Shaping a nanobody against CbpM

A glutamate stands partway along a helix of CbpM, carrying its negative charge between a pair of greasy leucines. It belongs to the site where a nanobody is modeled on this target, the chaperone modulatory protein of Gammaproteobacteria. All structures here are computer models, and the binding outcomes are predictions drawn from them, not measurements.

The target sequence is: MDIHITLQEVCSSTGLSRETVIDIVDHGIVEPQGDRPELWRFDDQCLCIVQRARRLREDLELNWQGIALVIELLEHRDRLKTENEALLRRLQRFDSHQS

The starting nanobody is: DVQLVESGGGLVNPGGSLRLSCAASGRSFSHRVMGWFRQAPGKEREFVVAISGDGEATDAVSLEGRFTISRDNAKNTVYLQINSLRPEDTAVYYCASYFGQYLLLAGYEDKFKYWGQGTLVTVSS

Computed backbone of the complex, before any changes:
């Protein structure tokens, strides 16, 4: 069971305004459960991403479109890294016979 | 919440064409990546094509450009045009969606949180 926190709790935890968290959701950076802000529930993965978005905005002064792109690029890089490591392990099964 | 309903499947002759539709409900349609996957009998579900909210599209290289996606944000609807149909295109075609602006992750099935029930396309042998 993951945590399920409200919009108000996200704001308190991150220091972000209600309007800012709504902007983060509206730019596709996170998707909470629920049909409208009063009903939103964020799990721990969502909260982690909101914190990352906040740090990116503070450190790089990007707009939300740029932050959304950076977050997707980082996820894509991580997936590619995992795939590359898996392929290298498969290749190492053949190479280990020579070491 | 998002609900996706596909339509337009059926029996088609080889070399023919078919247009599938996917009606989406829920808010923020224009901020959702919409995609099509398919599952042939006895095979794993595979990515076909996806489109971003602003109309940028990407497809699976193995499908040789025979699959074209489009969207109508005013009608909350996504279309899949399938041309030059072959018997190996026989599959259940699923509309799927995730919340986001970019297509970098569109080939990863586990990114897509919302799925339709599927529509069967049969290409006669």
């Amino acid at each position: 069971m993951d945590i399920h926190i409200t919009l108000q709790e996200v704001c308190s935890s991150t220091g972000l305004s209600r309007e800012t968290v709504i902007d983060i959701v509206d730019h596709g950076i996170v998707e909470p459960q629920g049909d409208r802000p009063e009903l939103w529930r964020f799990d721990d993965q969502c909260l982690c991403i909101v914190q990352r978005a906040r740090r990116l905005r503070e450190d790089l002064e990007l707009n939300w479109q740029g932050i959304a792109l950076v977050i997707e690029l980082l996820e894509h890089r991580d997936r590619l890294k995992t795939e590359n490591e898996a392929l290298l392990r498969r290749l190492q099964r053949f190479d280990s016979h020579q070491s | 919440d998002v609900q996706l309903v596909e339509s337009g499947g059926g029996l088609v002759n080889p070399g023919g064409s078919l247009r599938l539709s996917c009606a989406a409900s829920g808010r923020s349609f224009s901020h959702r990546v919409m995609g099509w996957f398919r599952q042939a009998p006895g095979k794993e579900r595979e990515f076909v094509v996806a489109i971003s909210g602003d109309g940028e599209a990407t497809d699976a290289v193995s499908l040789e450009g025979r699959f074209t996606i489009s969207r109508d944000n005013a009608k909350n609807t996504v279309y899949l045009q399938i041309n030059s149909l072959r018997p190996e295109d026989t599959a259940v075609y699923y509309c799927a969606s995730y919340f986001g602006q970019y297509l970098l992750l569109a080939g990863y099935e586990d990114k897509f949180k919302y799925w339709g029930q599927g529509t069967l396309v049969t290409v006669s042998s």

Numbering runs sequentially along each chain, without an antibody scheme. The glutamate is the target's Glu72, and the binder's CDR3 loop lies along its helix, while CDR1 approaches the target loop around Glu31. Every swap is made in the binder, and each variant is compared with the template, the best design so far.

What happens when G100E and L104A enter CDR3 together? The pair is computed to be strongly unfavorable. In the template, Gly100 grazes the target's Gly28 and Glu72, while Leu104 rests against its Glu72 and Leu73. The variant has no reliable placement. Crowding an acid beside Glu72 could hurt, as could trimming a nonpolar contact, and this variant cannot separate the two.

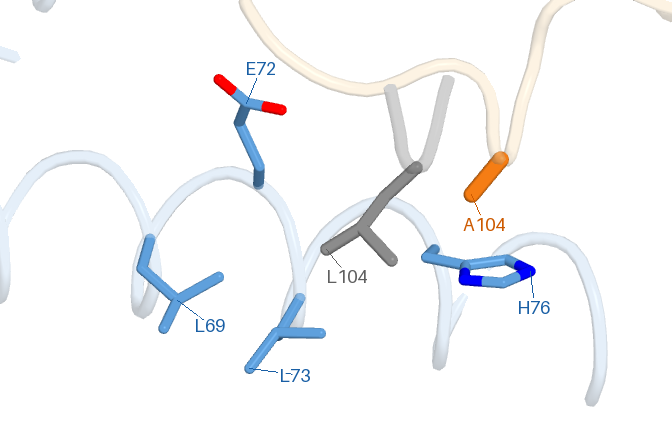
L104A near the target's Leu69, Glu72, Leu73 and His76, with the old side chain gray, the new one orange and target residues blue. Here and below, any dashes link polar atoms that lie close in one sampled model; the text goes by what most predictions agree on, which may be fewer bonds.

How does R27A in CDR1 fare? It is computed to be neutral. The binder's Arg27 leans on the target's Asp35, whereas alanine makes no lasting contact. Despite the opposite charges, this encounter seems to contribute little.

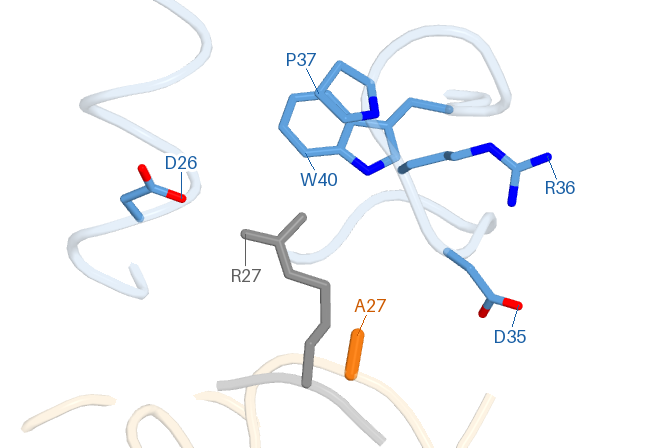
R27A near the target's Asp35 and Trp40.

What does R32K, also in CDR1, do? Predicted binding hardly moves. Arg32 forms a salt bridge with the target's Glu31, while lysine instead hydrogen-bonds to the backbone of the target's Asp26. The binder's His31 loses its own bond to that backbone, and its Phe99 leaves the target's Gly28. This edge of the interface appears able to rearrange at little cost.

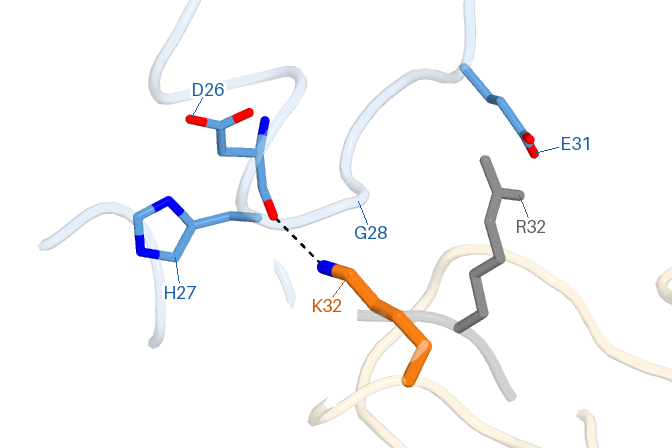
R32K with the target's Asp26 and Glu31.

What follows from Y102R and Y114R in CDR3? The computed effect is severely unfavorable. Tyr102 ordinarily lies across the target's Ala68, Leu69 and Glu72, hydrogen-bonding to its Gln65 backbone, and Tyr114 bonds to its Glu31. With the arginines, the model finds no dependable fit. A flexible, charged chain may be a poor cover for alanine and leucine, though either swap could be responsible.

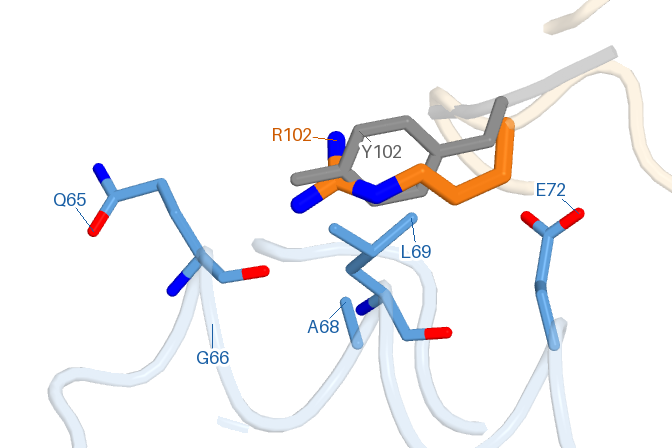
Y102R, laid onto the template's pose, near the target's Ala68, Leu69 and Glu72.

And Y102F, which removes only the hydroxyl? This swap is computed to make no real difference. The bond to the target's Gln65 disappears, but the ring still covers its Ala68, Leu69 and Glu72, and the binder's backbone still bonds to Glu72. The hydroxyl looks dispensable.

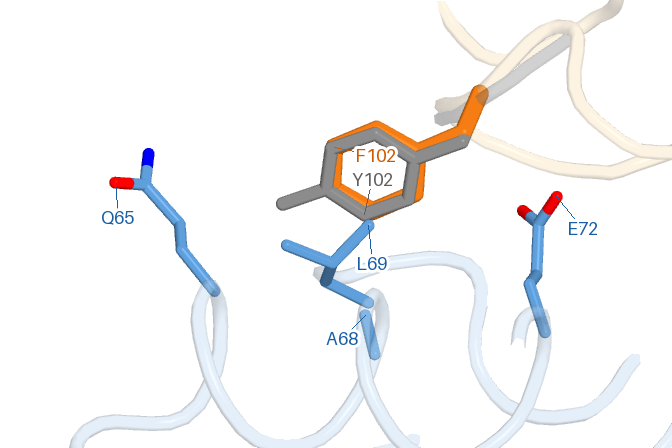
Y102F with the target's Gln65, Ala68, Leu69 and Glu72.

What comes of Y108F, farther along CDR3? The prediction stays level. Phenylalanine gives up tyrosine's hydrogen bond to the target's Glu83 but keeps the ring against its His76 and Arg79. An exposed hydrogen bond often gains little over bonding to water, which may be the case here.

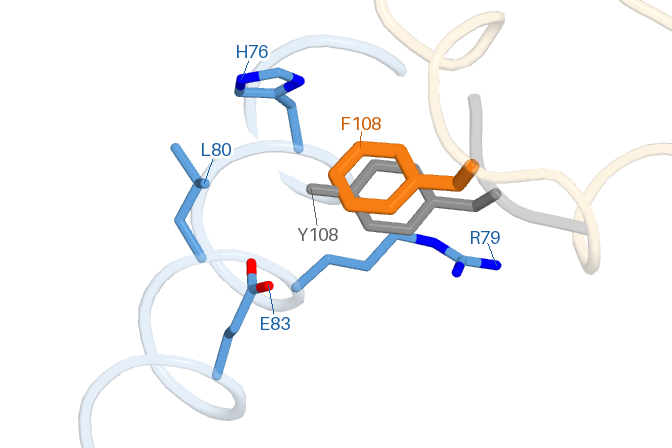
Y108F with the target's His76, Arg79 and Glu83.

How do L104I and F112Y in CDR3 compare with the template? Together they are computed to be favorable, and this variant becomes the template. Ile104 keeps leucine's contacts with the target's Glu72 and Leu73 and also reaches its His76. The binder's Leu105 now meets Glu72, and its Tyr108 hydrogen-bonds to His76. Position 112 has no consistent target contact with either ring. Isoleucine's branching may seat the loop more snugly, but an indirect effect of Tyr112 cannot be excluded.

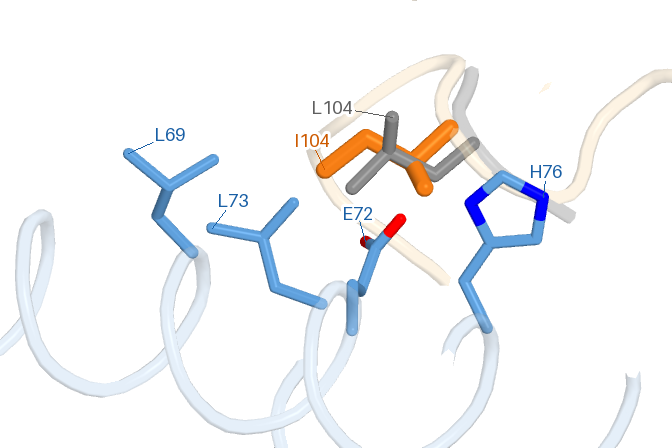
L104I with the target's Glu72, Leu73 and His76.

On this template, what do Y102F and Y114R produce? Their computed effect is negligible. Phe102 retains the ring contacts without tyrosine's hydrogen bonds, and Arg114 turns a faint touch on the target's Glu31 into a salt bridge. The binder's Phe99 and Lys113 also engage Glu31, while Phe99 leaves the target's Gly28 and Ile104 leaves its Glu72. Since arginine is tolerated at 114 here, Y102R becomes the likelier cause of the earlier loss.

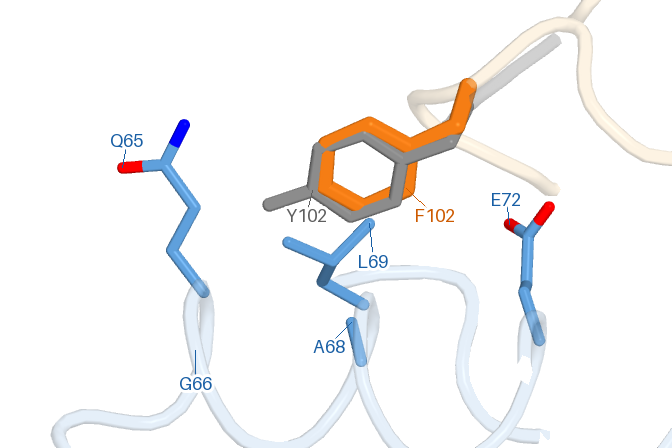
Y102F with the target's Ala68, Leu69 and Glu72.

What if R32E reverses a charge in CDR1? The swap is computed to be roughly neutral. A salt bridge with the target's Glu31 gives way to an acid near an acid, which ought to repel. The contacts do not explain the tolerance, although water may screen the charges.

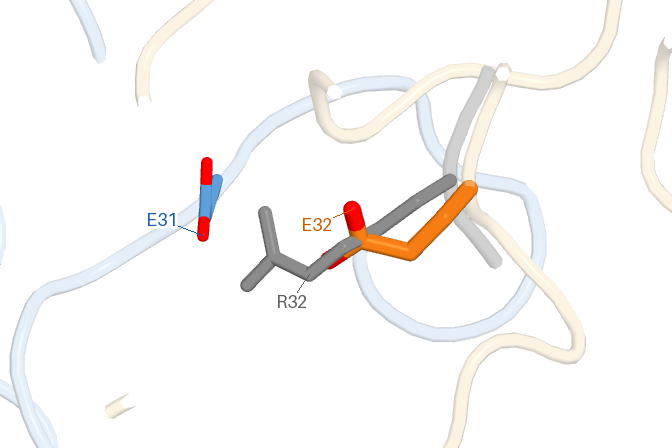
R32E beside the target's Glu31.

Where do A57T in CDR2 and Q101L in CDR3 lead? The combination is computed to be highly unfavorable. Ala57 has no regular contact with the target, while Gln101 brushes its His27, Gln65, Ala68 and Glu72. No trustworthy complex emerges for the variant. Leucine cannot hydrogen-bond as glutamine can in these largely polar surroundings, which makes Q101L the more natural suspect, but neither swap is isolated.

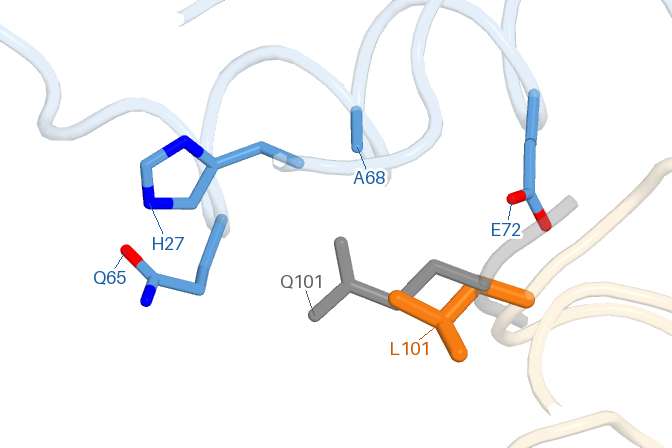
Q101L near the target's His27, Gln65, Ala68 and Glu72.

What about R27Q in CDR1 with Y114G in CDR3? Computed binding is essentially unchanged. Gln27 only skims the target's Asp35, and Gly114 loses tyrosine's slight contact with its Glu31. Meanwhile the binder's Phe99 reaches the target's Val25, and both Phe99 and Lys113 gain contacts with Glu31. Neither replaced side chain seems essential, perhaps because neighbors compensate.

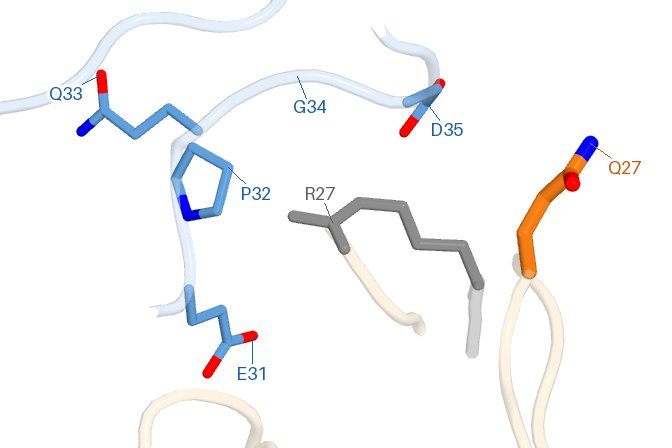
R27Q beside the target loop from Glu31 to Asp35.

What does the charge reversal D110R do in CDR3? It is computed to be unfavorable by a wide margin. Asp110 forms a salt bridge with the target's Arg79, whereas Arg110 finds no stable partner, and the binder's Tyr108 loses its bond to the target's His76. Replacing attraction with repulsion probably loosens this end of the loop.

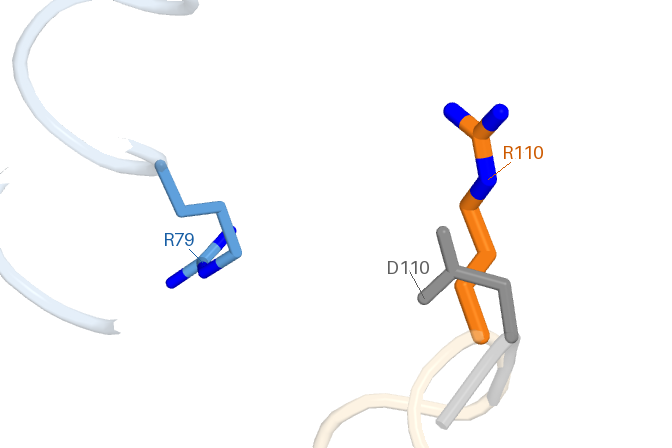
D110R beside the target's Arg79.

How does G100E fare alone? The computed outcome is sharply unfavorable. Gly100 sits just within reach of the target's Gly28, and with glutamate there the model cannot settle on a binding position. There may be no room for the side chain, its charge may repel the target's Glu72, or the loop may need glycine's flexibility. This swap could account for the first variant's loss, leaving the effect of L104A unknown.

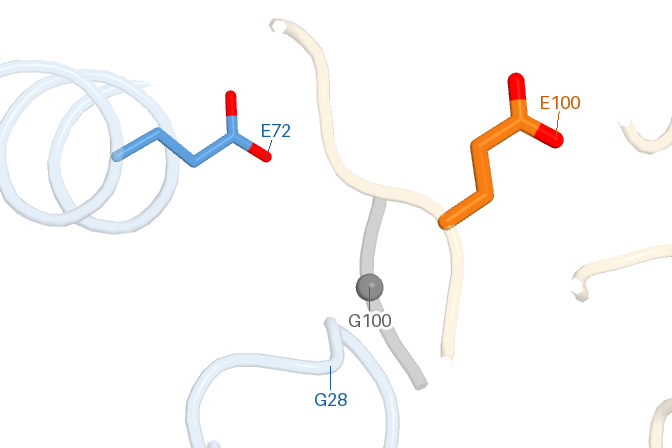
G100E near the target's Gly28 and Glu72.

What does K111R change in CDR3? Overall it is computed to be neutral. Lysine's salt bridge with the target's Glu75 becomes a glancing contact with its Glu75 and Arg79. Keeping a positive charge nearby may be enough, even without close pairing.

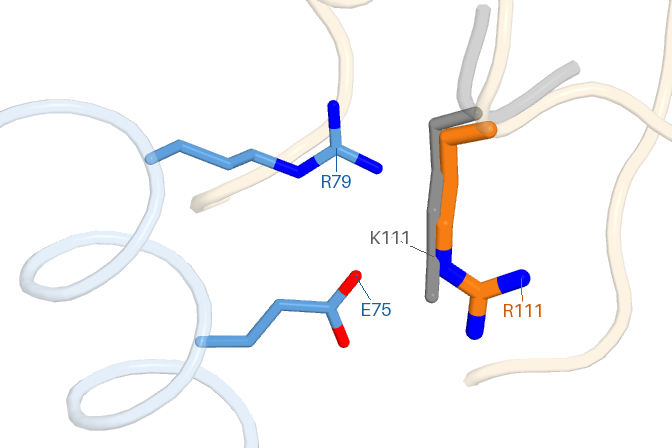
K111R with the target's Glu75 and Arg79.

What is the effect of Y102F alone on the current template? No appreciable shift is computed. The hydrogen bonds to the target's Gln65 and Glu72 both go, while the ring stays on its Ala68, Leu69 and Glu72. That points to packing as the main job of position 102.

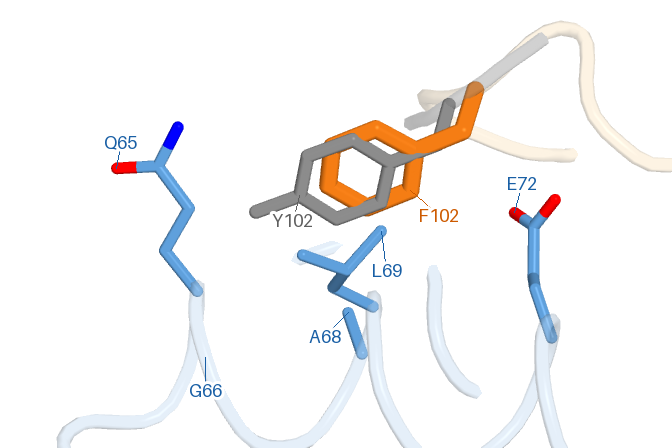
Y102F with the target's Gln65, Ala68, Leu69 and Glu72.

What happens when F99A removes a ring near the start of CDR3? The swap is computed to be favorable and is carried into the template. Alanine loses phenylalanine's contact with the target's Val30, keeps those with its Gly28 and Glu31, and adds a backbone hydrogen bond to Glu31. Elsewhere, the binder's Asp1 bonds to the target's Asp35, its His31 meets the target's His27, and its Gln101 settles against the target's Ala68. The smaller side chain plausibly lets the surfaces draw closer. The Glu31 bond alone is an unlikely explanation, since neutral variants also gained it.

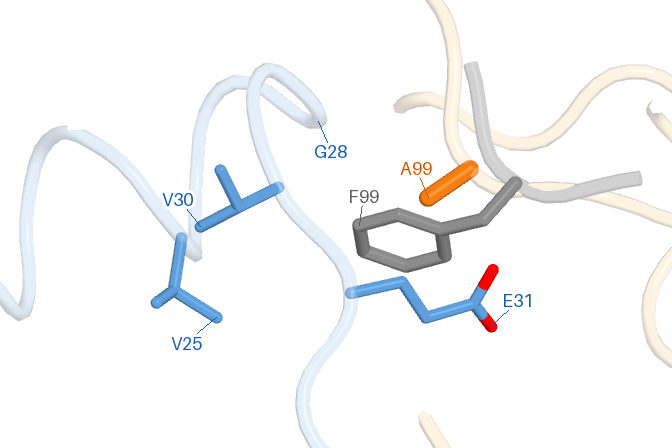
F99A with the target's Gly28, Val30 and Glu31.

With Ala99 in place, how does Y108F do? It is computed to leave binding about where it was. The hydrogen bond to the target's His76 is lost, as is the contact of the binder's Gln101 with the target's Ala68, but the ring remains against His76 and Arg79. This hydroxyl again seems optional.

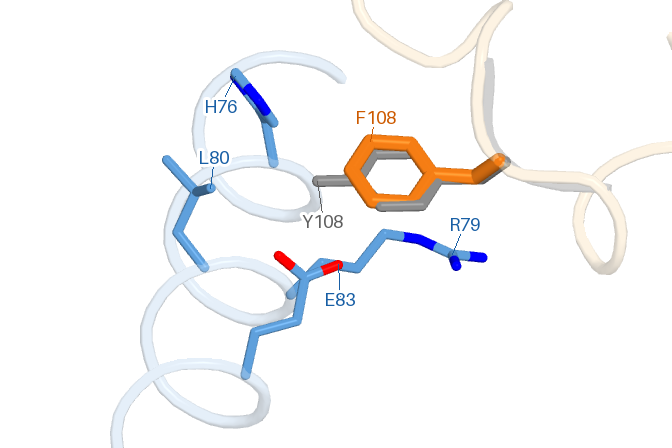
Y108F with the target's His76 and Arg79.

And what of Y114H at the end of CDR3? Its computed effect is neither favorable nor unfavorable. Histidine hydrogen-bonds to the target's Glu31, which tyrosine only grazes, while the binder's Lys113 loses its bond to that residue's backbone. The binder's Gln101 also gains contact with the target's Gln65. The gains and the loss may simply cancel.

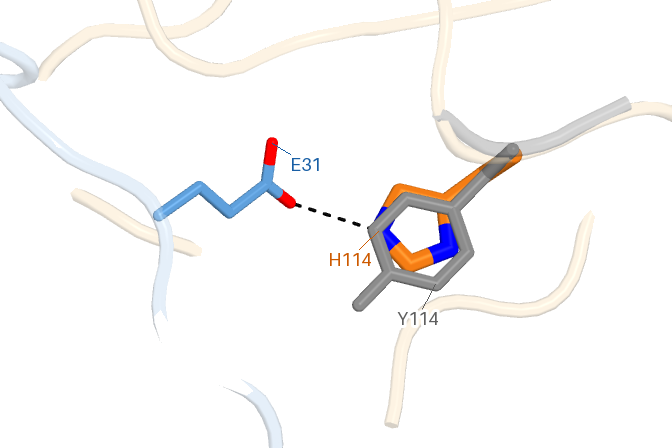
Y114H beside the target's Glu31.

What results from combining Y108F with K111L? The pair is computed to be heavily unfavorable. In the template, Tyr108 lies against the target's His76 and Arg79, and Lys111 pairs with its Glu75, but the variant has no convincing bound arrangement. Because Y108F alone is neutral on this template, K111L is the probable cause, by itself or in combination. Unlike lysine or arginine, leucine offers Glu75 no countercharge.

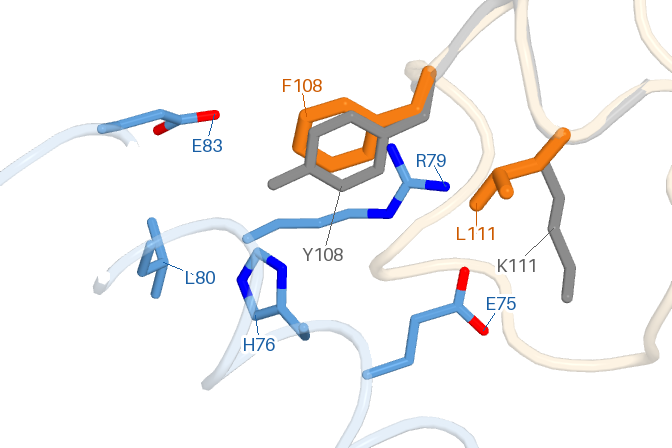
Y108F and K111L, laid onto the template's pose, near the target's Glu75, His76 and Arg79.

The best design overall carries F99A, L104I and F112Y. It is computed to be far more favorable than the start, and its interface is modeled with confidence.

Its sequence is: DVQLVESGGGLVNPGGSLRLSCAASGRSFSHRVMGWFRQAPGKEREFVVAISGDGEATDAVSLEGRFTISRDNAKNTVYLQINSLRPEDTAVYYCASYAGQYLILAGYEDKYKYWGQGTLVTVSS

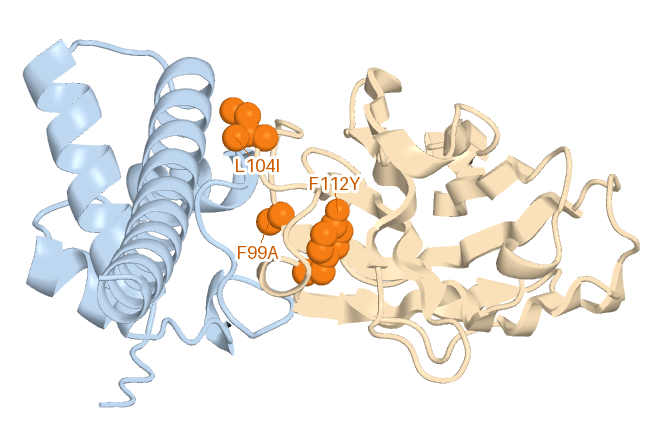
The whole final complex, with the target pale blue, the binder pale orange and the side chains that differ from the start as orange spheres.

For this target, the predictions favor a CDR3 fitted closely along the helix from Gln65 to Arg79. The binder's positions 102 and 108 suit aromatic rings, with or without a hydroxyl, the first over the target's Ala68 and Leu69 and the second against its His76 and Arg79. Between them, Ile104 and Leu105 supply branched, nonpolar packing, although isoleucine's gain is seen only together with Tyr112. The favored charges are an acid at 110, facing the target's Arg79, and a base at 111, facing its Glu75.

Near the target's Gly28, the models favor small binder residues, alanine at 99 and glycine at 100, with glutamine the cautious choice at 101. Binder positions 27, 32 and 114 accept varied chemistry, with no predicted gain from the swaps tried. The predictions argue most clearly against glutamate at 100 and arginine at 110, and, on the weaker evidence of paired swaps, against arginine at 102 and leucine at 101 or 111.